# Designing a nanobody against ribosomal protein uL14c

The target is large ribosomal subunit protein uL14c from Psilotum nudum.

Target sequence: MIQPQSYLKVTDNSGARKLMCIRILGTNNCKYANTGDTIIAVVKESVPNMPVKKSEIVRAVIVRTRKEMKRDNGIIIRFDDNAAVVINREGNLKGTRVHGPVDRELWKKNFTKIVSLAPEAF

Starting nanobody, numbered sequentially along the chain: DVQLVESGGGLVQPGGSLRLSCAASGDISSDYLVGWYRQAPGKQRELVATIIDDTDIFYADSVKGRFTISRDNAKNTVYLQMNSLRPEDTAVYYCNADNIESTSDDANYWGQGTLVTVSS

Backbone model:
């Protein structure tokens, strides 16, 4: 489950590799974040010479989680890790590519760009 | 607009303590990520600590356990209590307030900085 101090893998080419969640953005007192939620996070690992740097504070959208989720058709799905992509203040992706699968529920939440850049959506 | 004024810097011996203050001209008690950064001579500015509301706090590994960030909402002020100071903590310390609910880059404010010198 994703909450403050949880670690997430970054699956874009922004330069960030690992994030630690500081805050879940939104209107509710949600204890946990899920796919499609935006978080404030600190970059714990990064690629040298890229725009996003270690210890930088970033916004990110969760694209997949280990938490089991029941779909409308009754199928239960979960991913092998928790992952996010980095966005700017306006909500636009900082990277140009998304690696690995994303939760297709992102499409329903109007994250069509993320889904279109991903190789797979489940 | 929010204006930020840092104070509390000075010269201190290793092992000593200082308390930095960041006074804001506007209400930063909610929706702002408030942080302390530092820049040593010849180095890039680096994050030291952040606070959102009263509960969501982050510390850089280099200061964890020695520094404490806190706020006084009545005075519109954020503090950095620095204990067990080391010569490598010598830097200009900057306060930053970032409205995390805003979509504008204009919602990111910086103070002028306050110098902390730790020398034996």
């Amino acid at each position: 489950m994703i909450q403050p101090q949880s670690y997430l893998k970054v699956t874009d080419n922004s330069g960030a590799r690992k994030l630690m969640c500081i805050r879940i953005l939104g209107t509710n007192n949600c204890k946990y974040a899920n796919t499609g939620d935006t978080i404030i996070a600190v970059v714990k690992e990064s690629v040298p010479n890229m725009p996003v740097k270690k210890s930088e504070i970033v916004r990110a959208v969760i694209v997949r989680t280990r938490k089991e989720m029941k779909r409308d058709n009754g199928i239960i799905i979960r991913f092998d890790d928790n992952a996010a992509v980095v966005i700017n203040r306006e909500g636009n992706l900082k990277g140009t590519r998304v690696h690995g699968p994303v939760d297709r529920e992102l499409w329903k939440k109007n994250f069509t760009k993320i889904v279109s850049l991903a190789p797979e959506a489940f | 607009d929010v204006q930020l004024v840092e104070s509390g810097g000075g010269l201190v011996q290793p092992g000593g303590s200082l308390r930095l203050s960041c006074a804001a001209s506007g209400d930063i008690s909610s929706d702002y990520l408030v942080g302390w950064y530092r820049q040593a001579p010849g180095k890039q500015r680096e994050l030291v600590a952040t606070i959102i509301d009263d509960t969501d706090i982050f510390y850089a590994d280099s200061v964890k356990g020695r520094f404490t960030i806190s706020r006084d909402n009545a005075k519109n002020t954020v503090y950095l209590q620095m204990n067990s100071l080391r010569p490598e903590d010598t830097a200009v310390y900057y306060c930053n307030a970032d409205n995390i609910e805003s979509t504008s880059d204009d919602a990111n404010y910086w103070g002028q900085g306050t110098l902390v010198t730790v020398s034996s």

All structures and changes in binding described here are computed predictions, not measurements.

## T50N, E101Q and S102K

Within the binder, the replacements T50N, E101Q and S102K increase predicted affinity for the target. In CDR2, position 50 trades a faint contact with target I22 for one with I57. In CDR3, Q101 sheds a negative charge and grazes target R23 through G26, while K102 keeps the backbone hydrogen bond to target R89.

The binder also shifts: its L33 and I52 settle against target I57, and its D31 forms a salt bridge with target R23 as D56 loses one. No single replacement can take the credit. This design becomes the parent.

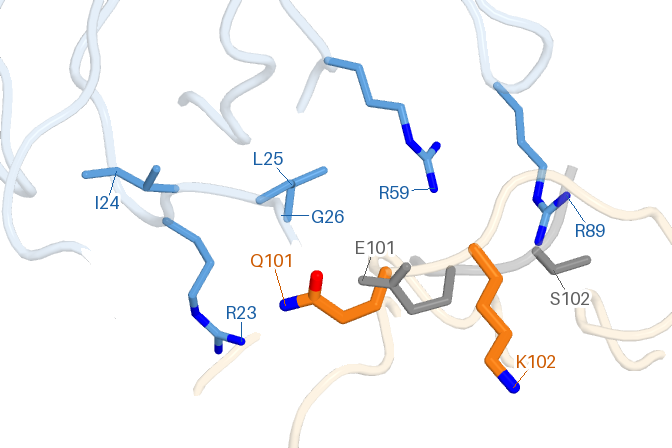
E101Q and S102K near target R23, I24, L25, G26, R59 and R89, with old side chains gray, new ones orange and target residues blue. Each close-up shows one of several predicted models, with close polar atoms joined by dashes; only those that persist from model to model count as bonds in the text.

## L33R, D53G and S104T

The replacements L33R, D53G and S104T raise a flag for a large predicted loss of affinity. No reliable bound arrangement emerges. In the parent, binder L33 (CDR1) rests on target I57, D53 (CDR2) pairs with R23, and S104 (CDR3) makes a backbone hydrogen bond to R89. Putting a charge against isoleucine and deleting a salt bridge are both plausible causes.

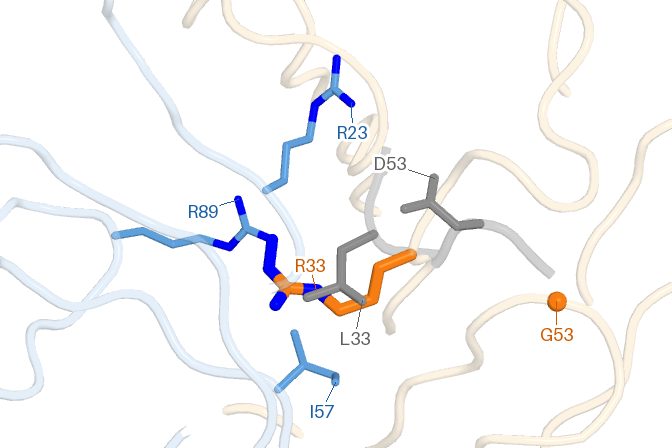
L33R and D53G, shown with target R23, I57 and R89.

## D53Y

Variant D53Y behaves in the model as a severely compromised binder. The parent's aspartate forms a salt bridge with target R23, and with tyrosine the complex cannot be placed with confidence. In this setting, the bulky neutral ring apparently cannot make up for the lost charge pair.

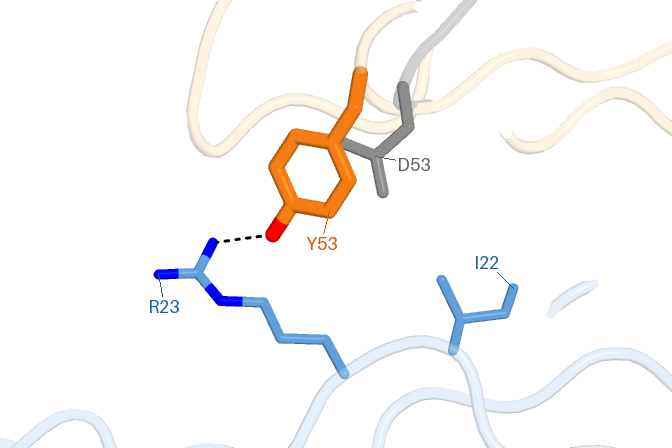
D53Y, shown with target I22 and R23.

## D56T

Following D56T, this binder is expected to bind the target more tightly. The CDR2 aspartate lies against target I22 and V42, whereas threonine contacts I22 and I57. All are hydrophobic strand residues, so a neutral side chain with a methyl group probably suits them better than a carboxylate that must give up water. Binder S30 also gains a backbone hydrogen bond to target R23. D56T is carried into the parent.

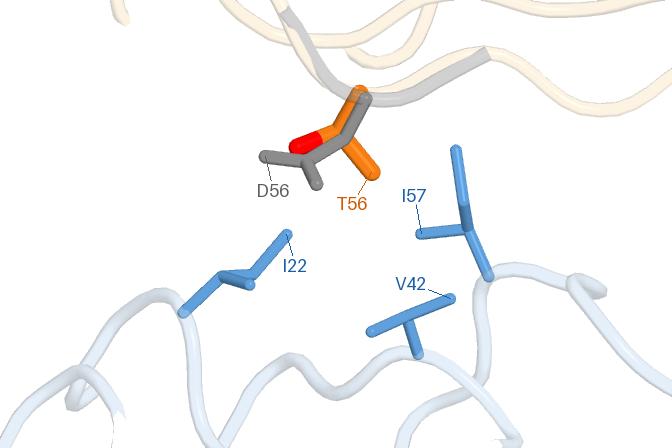
D56T, shown with target I22, V42 and I57.

## N50I and D98Q

Together, N50I and D98Q sharply decrease predicted affinity. Binder I50 makes a firm contact with target I22, where asparagine only brushed I57. In CDR3, however, D98 had salt bridges to both target R59 and R89, and neutral glutamine hardly reaches R89. The binder moves, and its D31 loses target R23. The missing charge at 98 is the likeliest explanation, although it is not tested alone.

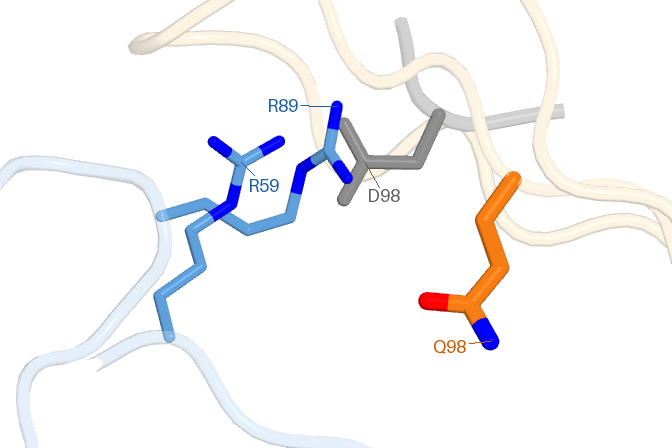
D98Q, shown with target R59 and R89.

## I100V

For I100V, the prediction flags a loss of affinity. The smaller CDR3 side chain still touches target R23, L25 and I40, and the residue adds a backbone hydrogen bond to R59. Yet the binder shifts, pulling its I52 and T56 off target I57 while making other contacts. The cost may lie in this rearrangement, since the local contacts do not explain it.

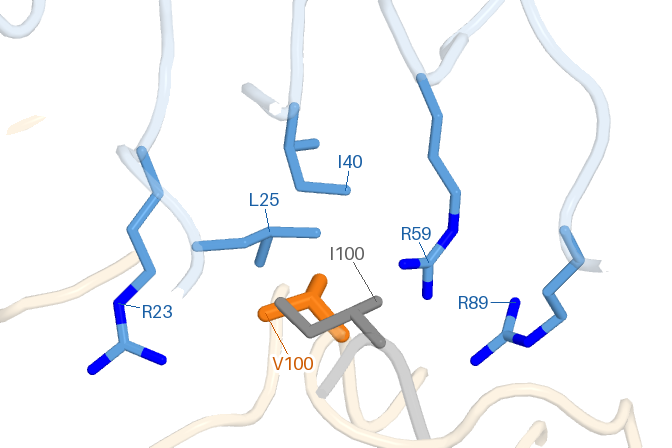
I100V, shown with target R23, L25, I40, R59 and R89.

## I52L and F58Y

The variant with I52L and F58Y is modelled as about equivalent to the parent. Both positions are in CDR2. Binder L52 leans on target R23 instead of I57, and Y58 keeps the ring's contacts with target S55 and E56 but loses K53. These conservative replacements seem to trade contacts without net benefit, and neither is kept.

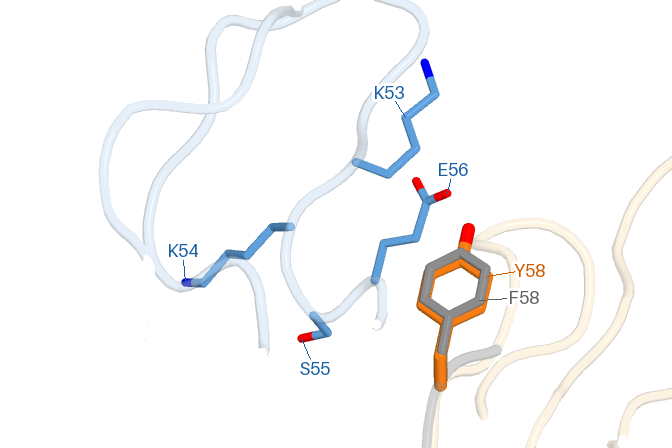
F58Y, shown with target K53, K54, S55 and E56.

## D54P and D105E

With D54P and D105E, the binder is predicted to hold the target less tightly. Position 54 in CDR2 has no lasting target contact before or after, though proline could constrain the loop. In CDR3, D105 forms a salt bridge with target R89 despite the like charge of nearby E90, and the longer glutamate only grazes R89. Binder D31, I52 and I100 also lose contacts. Either replacement could be responsible.

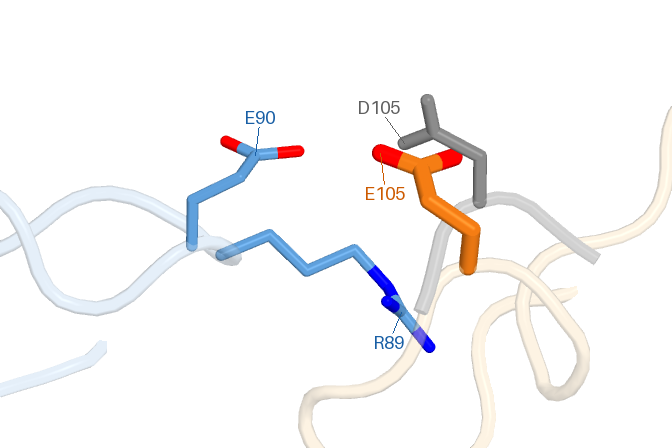
D105E, shown with target R89 and E90.

## I100Y and N108D

The CDR3 replacements I100Y and N108D greatly decrease predicted affinity. They leave no dependable model of the complex. Binder I100 had fitted against target R23, L25 and I40, where tyrosine may be too large. Binder N108 had rested on target R89, and any attraction an aspartate offers there does not rescue the pair.

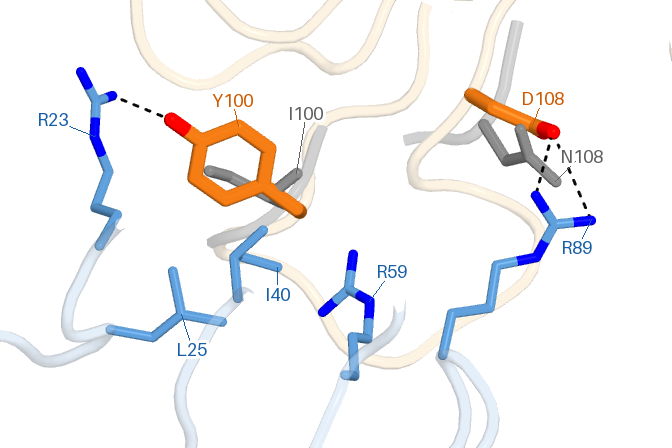
I100Y and N108D, shown with target R23, L25, I40, R59 and R89.

## K102S

The reversion K102S registers as having little effect on predicted affinity. Lysine and serine both make the backbone hydrogen bond to target R89, which probably explains why the side chain matters little. This hints that the first design's gain came from T50N, E101Q or both. The parent keeps K102.

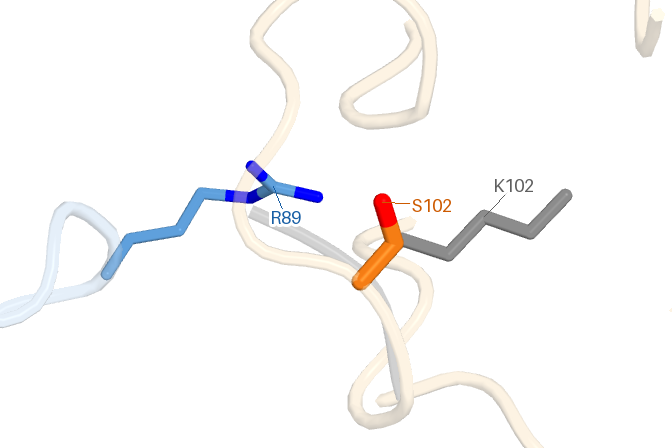
K102S, shown with target R89.

## D53Y and I100V

The variant combining D53Y and I100V behaves in the model as an improved binder. Binder Y53 gives up the salt bridge and spreads across target I22, R23 and I40. Binder V100 keeps L25 and I40 but touches R59 instead of R23. Binder F58 gains target I57 and T103 gains E90, while S30 and D31 let go of R23.

Each replacement alone lowered predicted affinity. Since both residues now meet target I40, the smaller valine may leave room for the ring. The earlier D53Y design also still had D56, so T56 may help too. Both replacements enter the parent.

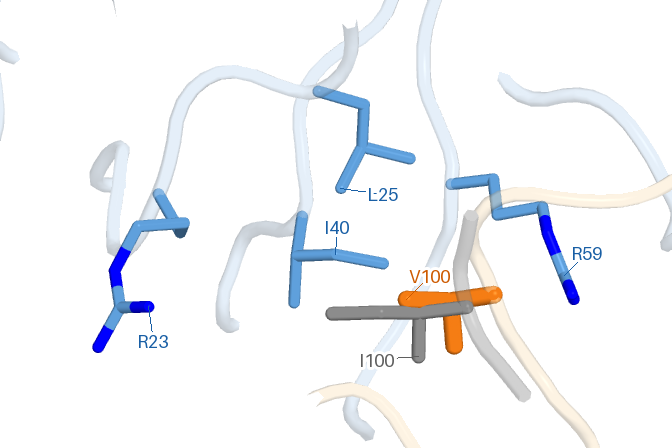
I100V, shown with target R23, L25, I40 and R59.

## F58Y

Following F58Y, this binder is expected to bind about as tightly as the parent. Either ring lies along target S55, E56 and I57, and the added hydroxyl brings no new contact. The aromatic surface appears to be what counts, and F58 stays.

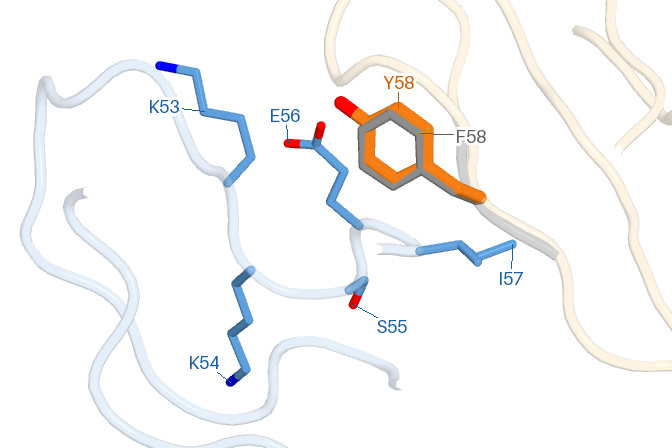
F58Y, shown with target K53, K54, S55, E56 and I57.

## F58N and N99V

Within the binder, F58N and N99V steeply decrease predicted affinity. The model finds no convincing placement on the target. Asparagine removes the ring that covered target S55, E56 and I57, a plausible cause. Binder N99 only skimmed target R59 and R89, but a branched valine could also disturb the shape of CDR3.

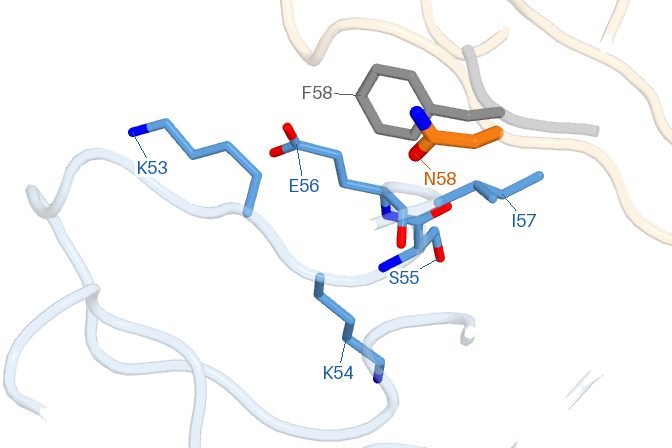
F58N, shown with target K53, K54, S55, E56 and I57.

## T56D

The reversion T56D is flagged for a large predicted loss of affinity. Threonine contacts target I57, while aspartate lies against both I22 and I57, again placing a charge on hydrophobic surface. Binder D31 regains its salt bridge with target R23, but Y53 loses target I40, F58 loses I57 and T103 loses E90. The predictions thus favor threonine over aspartate in two different parents.

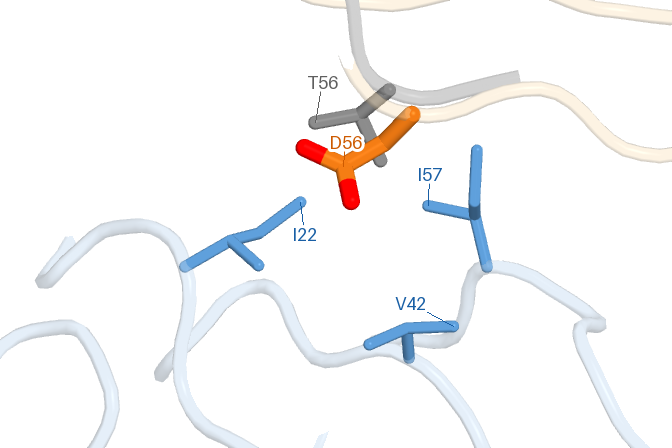
T56D, shown with target I22, V42 and I57.

## L33Y and N99F

The variant with L33Y and N99F is modelled as a badly compromised binder. No trustworthy complex is obtained. Binder L33 had rested on target I57, and N99 had lightly touched R59 and R89. Large rings may crowd either site, but their effects cannot be separated.

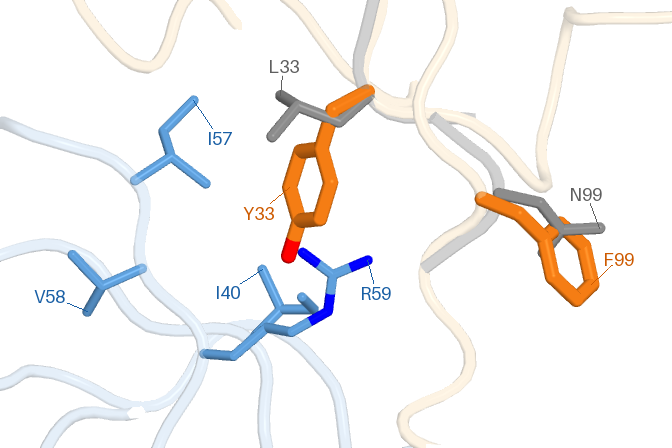
L33Y and N99F laid onto the parent's pose, with target I40, I57, V58 and R59.

## What the target asks of a binder

The best design carries T50N, D53Y, D56T, I100V, E101Q and S102K. It is predicted to bind far better than the starting nanobody, with moderate confidence in the modelled interface.

Final sequence: DVQLVESGGGLVQPGGSLRLSCAASGDISSDYLVGWYRQAPGKQRELVANIIYDTTIFYADSVKGRFTISRDNAKNTVYLQMNSLRPEDTAVYYCNADNVQKTSDDANYWGQGTLVTVSS

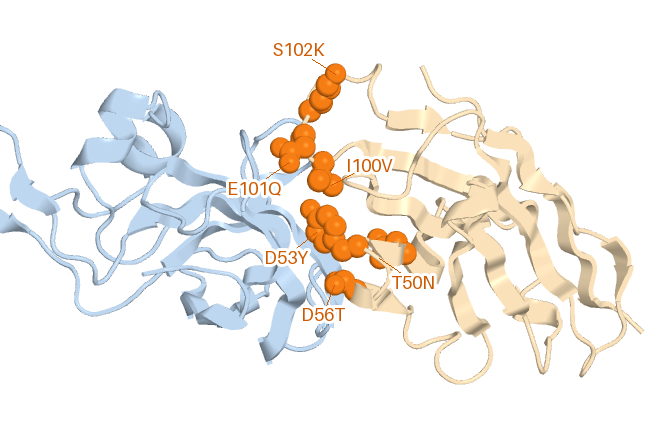
The final complex, with the target pale blue, the binder pale orange and side chains that differ from the start as orange spheres.

On the target's strands, the predictions favor uncharged, well-fitted side chains. Binder L33, I52, T56 and an aromatic ring at 58, either phenylalanine or tyrosine, gather around target I57. Binder Y53 and V100 together cover target I22, R23, L25, I40 and R59, and are favored as a pair alongside T56. Binder Q101 adds a hydrogen bond to the backbone of target G26.

Around target R59 and R89, the predictions favor keeping short acidic side chains: binder D98 pairs with both arginines and D105 with R89. Binder T103 and S104 make backbone hydrogen bonds to R89, and N108 rests against it. Position 102 accepts lysine or serine.

The clearest thing to avoid is aspartate at binder position 56, followed by changing only one of 53 and 100. On weaker evidence from combined replacements, the predictions also disfavor neutralizing D98, lengthening D105, removing the ring at 58, enlarging 33 or 100, and making 99 hydrophobic.